# Tuning a nanobody against the antitoxin HipB

The target was HipB from Gammaproteobacteria, the antitoxin of a type II toxin-antitoxin system. The site ran from its N-terminal Y3 and S4, along the helix carrying K6, Q7, N10, L13, L14, R16 and T17, to a polar patch around T22, Q23, Q34, E41 and N42. Every structure and binding outcome here was computed, and nothing was measured.

Target sequence: MIYSPKQLANQLLLIRTKNNWTQQDIAAKAGVKQATISNFENDPERCQLQTVFKIMQALQVHMQVSDTALNTMSDEDSW

Starting nanobody: QVQLVESGGGLVQPGGSLRLSCAASGFTLSNYIINWYRQVPGQGLEWVTSIYTDGDADYADSVKGRFTVSRDNPKSTVSLQMNSLKPEDTGVYYCMALSPGDDAYLHWGQGTQVTVSS

Modelled complex:
């Protein structure tokens, strides 16, 4: 579970590092400057949400939002 | 040269406490986010807690309120105080250091075994 912008940035940094991608590699895929990636990794709480989604897409990850109550009812009953 | 070493693991009864330590050498700990993971037999690594460079921390729901992580940058150590231990907390605990930047580095410790059993 992701509980904070810092934790999200930590997880995304882990993914980038495990894949041996540089900040420049991710910046190019995300369509942002390298400084934008650096600022996100060092100060995620000040990053615009649109930029965060660009970085996530460049890292080939996506966000899922869940609610505990909805999880117990998540099986769709179309009948 | 760069090294992380965990210590403090052991066998403890349910409800007991342990204090794990992660000692760093060969790098400046203050520039690193320190993460604790645990490996439960037959499963992958489970994230437990992270302590950020400013000392703030996040915890997994399963350990929140029972575990406390802290850092002592001058001594190049991070500690994980584990209270109210449960059998489900059994596993090999790893610390992992991660820093941002193009010279970003990932350093794993060797792990320390924690066993919670009566």
């Amino acid at each position: 579970m992701i509980y904070s912008p810092k934790q999200l940035a930590n997880q995304l940094l882990l993914i980038r590092t495990k894949n041996n991608w540089t900040q420049q590699d991710i910046a190019a895929k995300a369509g942002v400057k390298q400084a934008t990636i650096s600022n996100f990794e060092n100060d995620p709480e000040r990053c615009q949400l649109q930029t965060v989604f660009k970085i996530m897409q460049a890292l080939q990850v996506h966000m899922q939002v869940s609610d505990t109550a909805l999880n117990t009812m998540s099986d769709e009953d179309s009948w | 040269q760069v090294q992380l070493v965990e210590s403090g693991g052991g066998l403890v009864q349910p409800g007991g406490s342990l204090r794990l330590s992660c000692a760093a050498s060969g790098f400046t700990l203050s520039n690193y986010i320190i993460n604790w993971y645990r490996q439960v037999p037959g499963q992958g690594l489970e994230w437990v807690t992270s302590i950020y460079t400013d000392g703030d921390a996040d915890y997994a729901d399963s350990v929140k309120g029972r575990f406390t992580v802290s850092r002592d940058n001058p001594k190049s150590t991070v500690s994980l105080q584990m209270n109210s231990l449960k059998p489900e907390d059994t596993g090999v605990y790893y610390c992992m250091a991660l820093s941002p930047g193009d010279d970003a580095y990932l350093h794993w410790g060797q792990g320390t075994q924690v066993t919670v059993s009566s």

Numbering is sequential along each chain, not an antibody scheme. All substitutions were in the nanobody, and each design was built on and compared with the template, meaning the best design so far.

## CDR2 and the first helix

The first design was S50L/Y52V/D58S. S50 had hydrogen-bonded to target N10, Y52 had packed on K6 and Q7 and bonded to Q7's backbone, and D58 had bonded to S4 and rested on Q7. The set was predicted to weaken binding. No reliable pose emerged, perhaps because several polar contacts were disturbed together.

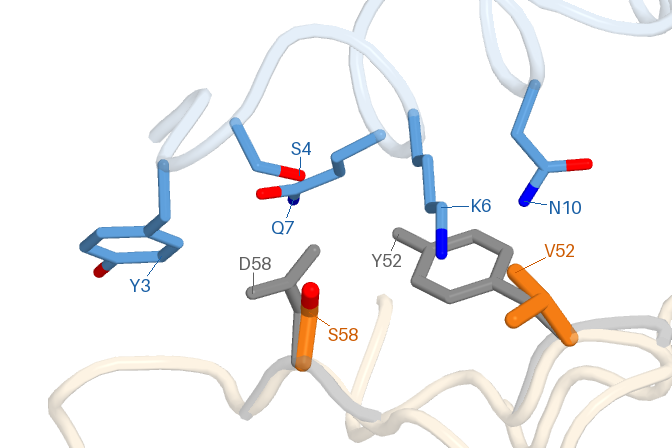
Y52V and D58S laid onto the template's pose near target S4, K6, Q7 and N10, with old side chains gray, new ones orange and target residues blue. The close-ups each come from a single predicted structure, whose polar contacts are dashed; only those that persist from model to model count as bonds in the text.

Y52T/D54E changed that same tyrosine and an aspartate that formed a salt bridge with target K6. The predicted effect was much weaker binding, and the nanobody could not be placed with confidence. Threonine lacks tyrosine's reach and glutamate holds its charge farther out, so either could have spoiled the fit.

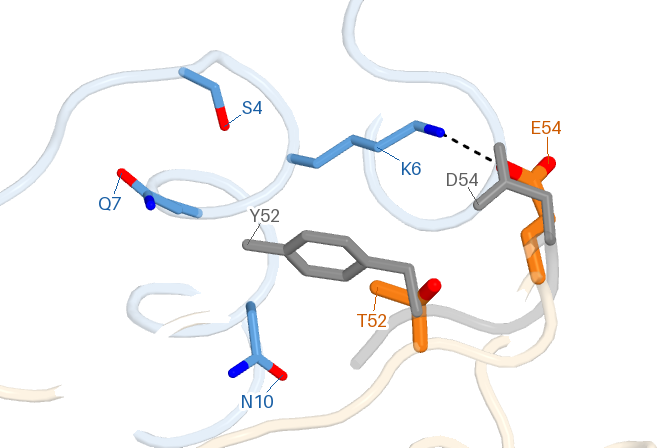
Y52T and D54E beside target S4, K6, Q7 and N10.

## Around target N10 and L14, with CDR3's position 102

N35Q/L106Y altered CDR1's hydrogen bond to target N10 and a CDR3 leucine packed on L14. Next to the template, it was predicted to bind worse. Both replacements were larger, so crowding was possible, but the pose was too uncertain to tell.

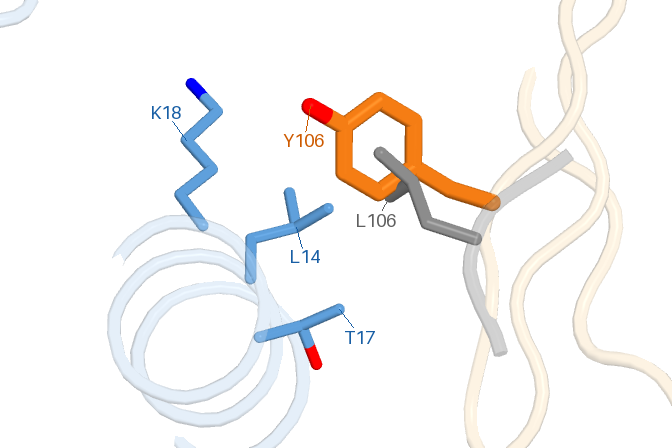
L106Y near target L14, T17 and K18.

S50Q/D102E lengthened another partner of target N10, along with an aspartate that lay against T22 and Q23 and hydrogen-bonded to Q34 and Q23's backbone. With both in place, the nanobody was expected to bind far more loosely. There was no dependable pose to show why.

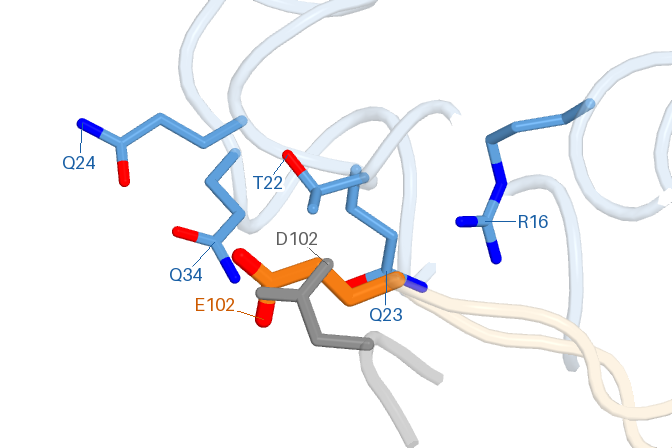
D102E laid onto the template's pose near target R16, T22, Q23 and Q34.

S50K/L106F revisited the serine on target N10 and the leucine on L14. The modelled interface was less stable, again without a convincing pose. Every replacement at either position was bulkier, hinting at limited room, though none was tested alone.

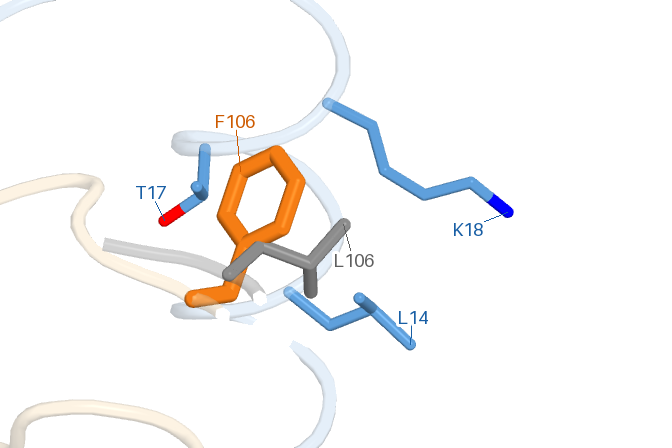
L106F laid onto the template's pose near target L14, T17 and K18.

## The CDR2 edges and the polar patch

Y59M replaced a tyrosine that only grazed target Y3. It left predicted binding about as it was. Methionine grazed Y3 too, suggesting that this position contributed little.

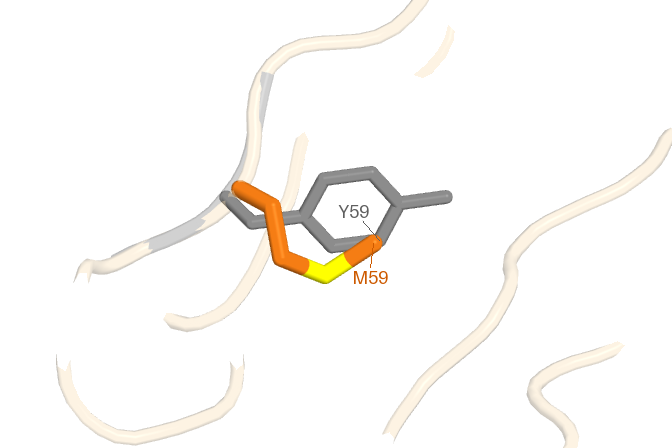
Y59M, with no target residue close enough to be drawn.

D102E was then tried alone, changing the aspartate against target T22, Q23 and Q34. Binding was expected to be neither stronger nor weaker, and the template stayed. Glutamate kept a bond to Q34, while the backbone at 101 and 102 bonded to R16 and Q23; nanobody Y52 lost its packing on Q7. This tolerance pointed to S50Q, or the pairing, as the earlier problem.

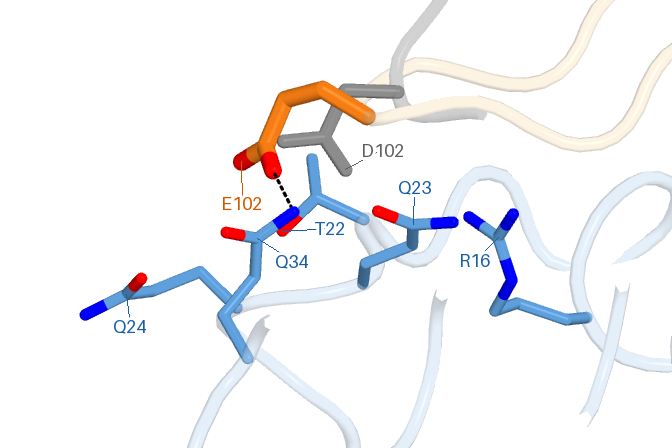
D102E among target R16, T22, Q23, Q24 and Q34.

T53R replaced a CDR2 threonine with no lasting target contact. The variant was predicted to bind better and became the template. Arginine hydrogen-bonded to both the side chain and backbone of target N42. Its length apparently bridged a gap that threonine could not, and its charge may have suited the nearby target E41.

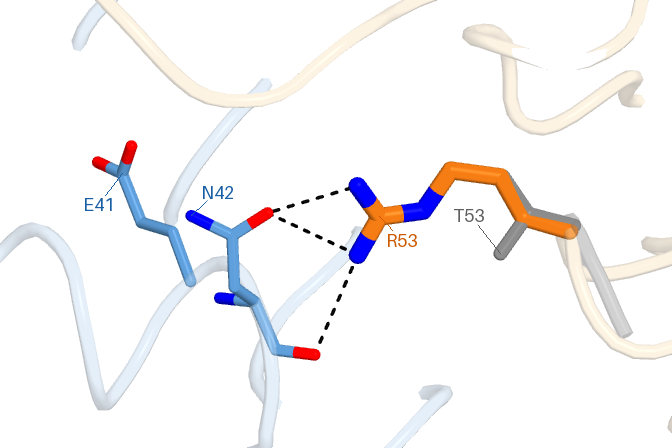
T53R beside target E41 and N42.

## The two flanks of the first helix

L98Y/S99N changed a CDR3 leucine nestled against target L13, L14 and T17, and a serine that brushed L13. The modelled nanobody bound far more loosely, with no trustworthy pose. An aromatic ring may have been too large for this patch, although S99N could also have contributed.

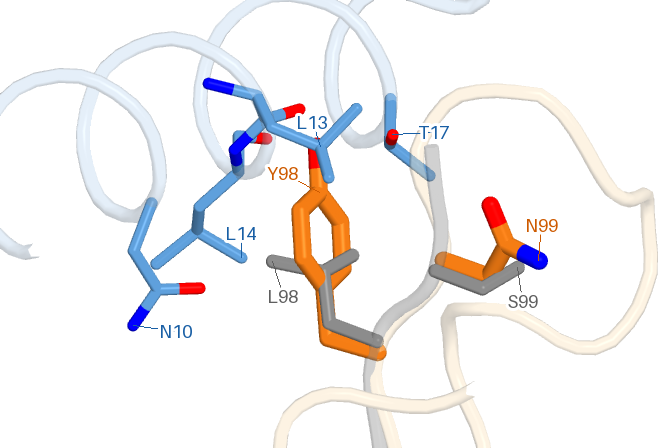
L98Y and S99N laid onto the template's pose near target N10, L13, L14 and T17.

D56K/D58Q removed two CDR2 acids. D56 had formed a salt bridge with target K6, while also sitting near the like-charged E45, and D58 had bonded to S4. The interface was predicted to be much less stable, and its geometry was uncertain. Repulsion between the new lysine and K6 plausibly outweighed any benefit near E45.

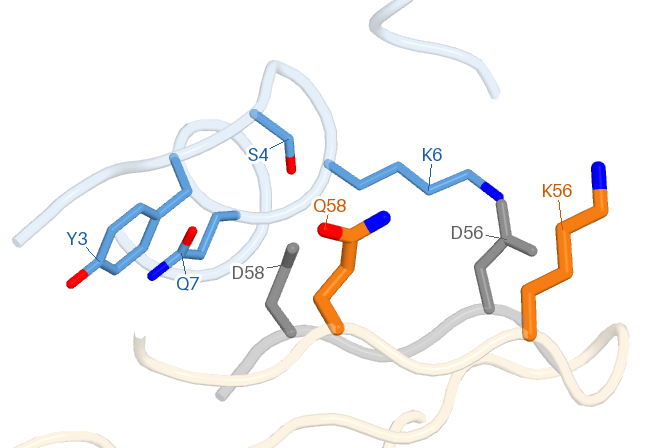
D56K and D58Q near target Y3, S4, K6 and Q7.

## CDR3 from target L13 to Q34

L98I/D102N/D103R changed the leucine on target L13, L14 and T17 and two aspartates. In this template, D102 had a salt bridge to R16 besides its T22 and Q23 contacts, while D103 had no steady partner. The trio was predicted to strengthen binding and was carried forward.

I98 packed only on L13, but nanobody A104 and L106 now met T17, and R103 lay against T22. N102 gave up the salt bridge and hydrogen-bonded to R16, Q34 and the backbones of Q23 and Q24. Nanobody G101 traded its backbone bond to E41 for one to Q23. An amide can both donate and accept hydrogen bonds, which may have suited this patch, but no substitution could be credited separately.

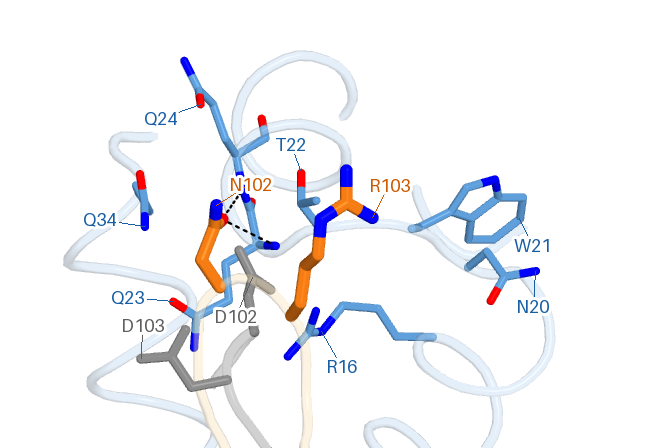
D102N and D103R among target R16, T22, Q23, Q24 and Q34.

P100A replaced a proline packed on target L13, E41 and N42. The predicted effect was weaker binding. Alanine kept L13 and E41 but lost N42. In this loop, reduced packing or added flexibility may have carried a cost.

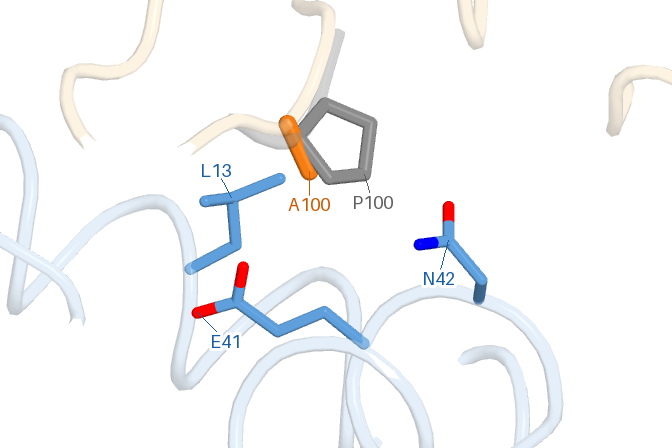
P100A beside target L13, E41 and N42.

I33M/P100I/R103E changed that proline, a CDR1 isoleucine grazing target N10, and the arginine on T22. It was predicted to bind far worse than the template. M33 packed on N10, and nanobody W47 and D61 gained contacts with Y3, but I100 lost L13 and E103 scarcely reached T22. A poorer CDR3 fit may have outweighed those gains.

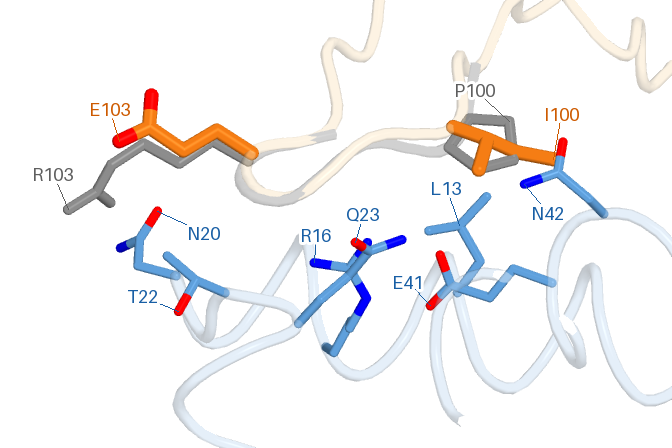
P100I and R103E near target L13, T22, E41 and N42.

D54N/N102S altered a salt bridge to target K6 and the asparagine bonded across the polar patch. With these changes, the nanobody was expected to bind much more loosely. N54 hardly touched K6. S102 kept backbone bonds to R16 and Q23 but no longer reached T22, Q24 or Q34. Lost charge, lost reach or both could explain the result.

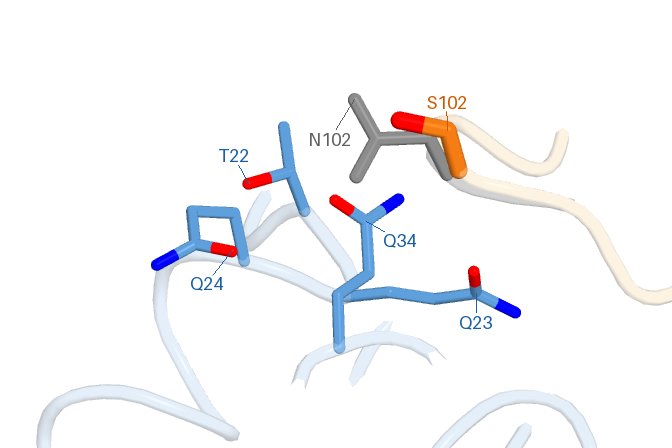
N102S near target T22, Q23, Q24 and Q34.

S99R/P100A changed a serine with no steady target contact and the proline on target L13, E41 and N42. The computed interface was more stable, and this became the template. R99 found no steady partner, A100 packed only on E41, and nanobody L106 lost T17, so contacts did not explain the gain. Since P100A alone had been predicted to bind worse, S99R evidently mattered, perhaps through loop shape or longer-range electrostatics.

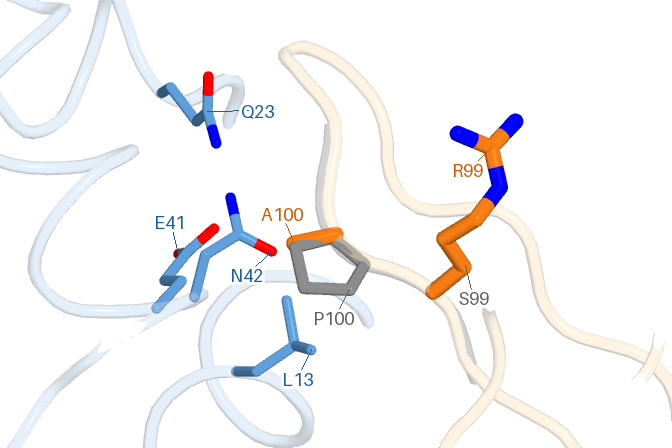
S99R and P100A near target L13, Q23, E41 and N42.

A100G/N102V replaced the alanine on target E41 and the asparagine bonded to R16, Q23, Q24 and Q34. The pair was predicted to weaken binding greatly, and no credible pose remained. Valine's side chain cannot hydrogen-bond, and glycine may have loosened the loop.

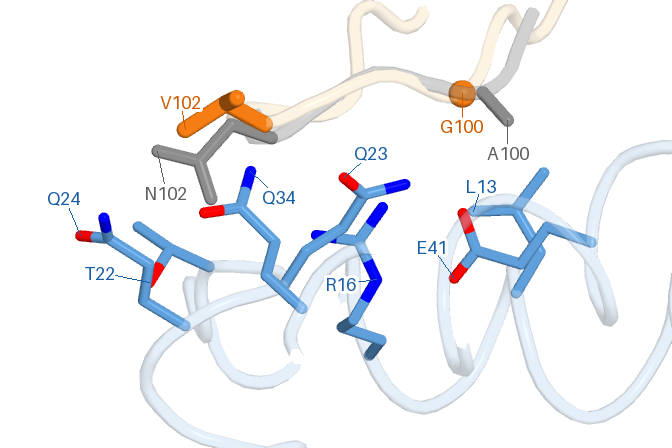
A100G and N102V near target R16, Q23, Q34 and E41.

## Target K6 and the CDR3 tip

Y52E replaced the tyrosine that packed on target K6 and bonded to Q7's backbone. The computed result was weaker binding. Glutamate still packed on K6, but it lost the Q7 bond and formed no salt bridge. Tyrosine's shape and reach seemed more useful here than another negative charge.

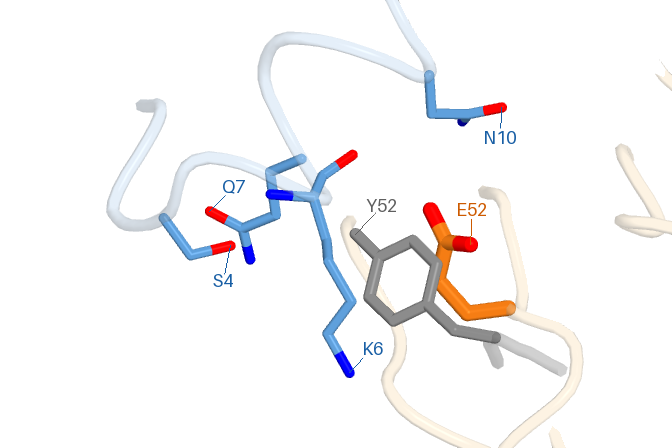
Y52E beside target S4, K6, Q7 and N10.

G101Q/R103K changed a glycine whose backbone bonded to target R16 and Q23, and the arginine on T22. The variant was predicted to bind about as well as the template, which stayed. Q101 kept both bonds, which needed no particular side chain. K103 lost T22, possibly offset by new packing of nanobody Y52 on N10 and of I98 and L106 on T17.

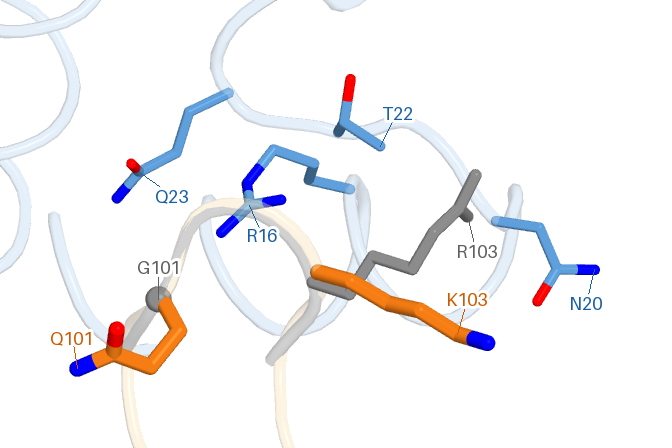
G101Q and R103K near target R16, N20, T22 and Q23.

## What HipB asked of a binder

The best design overall carried T53R/L98I/S99R/P100A/D102N/D103R. It had a confidently modelled interface and was predicted to bind far better than the starting nanobody.

Final nanobody: QVQLVESGGGLVQPGGSLRLSCAASGFTLSNYIINWYRQVPGQGLEWVTSIYRDGDADYADSVKGRFTVSRDNPKSTVSLQMNSLKPEDTGVYYCMAIRAGNRAYLHWGQGTQVTVSS

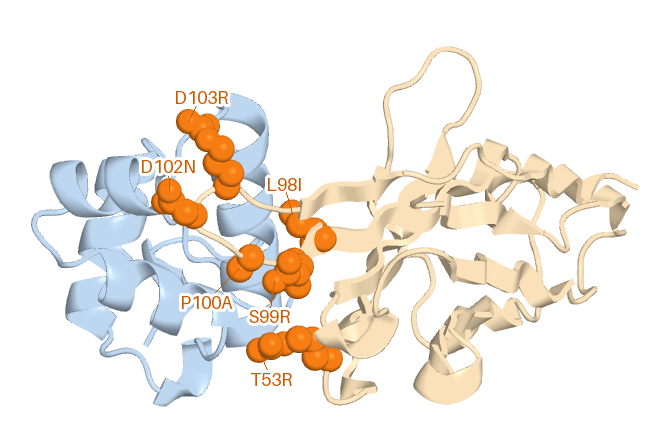
The final complex, with the target pale blue, the nanobody pale orange and side chains differing from the start as orange spheres.

Along the first helix, the predictions favored keeping nanobody D54 and D56 against target K6, Y52 against K6 and Q7, and D58 on S4. They favored compact polar N35 and S50 at target N10, and aliphatic residues at nanobody 96, 98 and 106 around L13 and L14. Many of these preferences rested on combined substitutions.

At the polar patch, they favored nanobody R53 reaching target N42, the clearest single gain, and a hydrogen-bonding side chain at 102 long enough to reach Q34, with asparagine in the best design. Position 101 worked through its backbone. R103 on target T22 was retained, and A100 was favored only alongside R99.

The predictions argued against removing the CDR2 acids, replacing Y52, enlarging 35 or 50, placing aromatics at 98 or 106, or putting serine or valine at 102.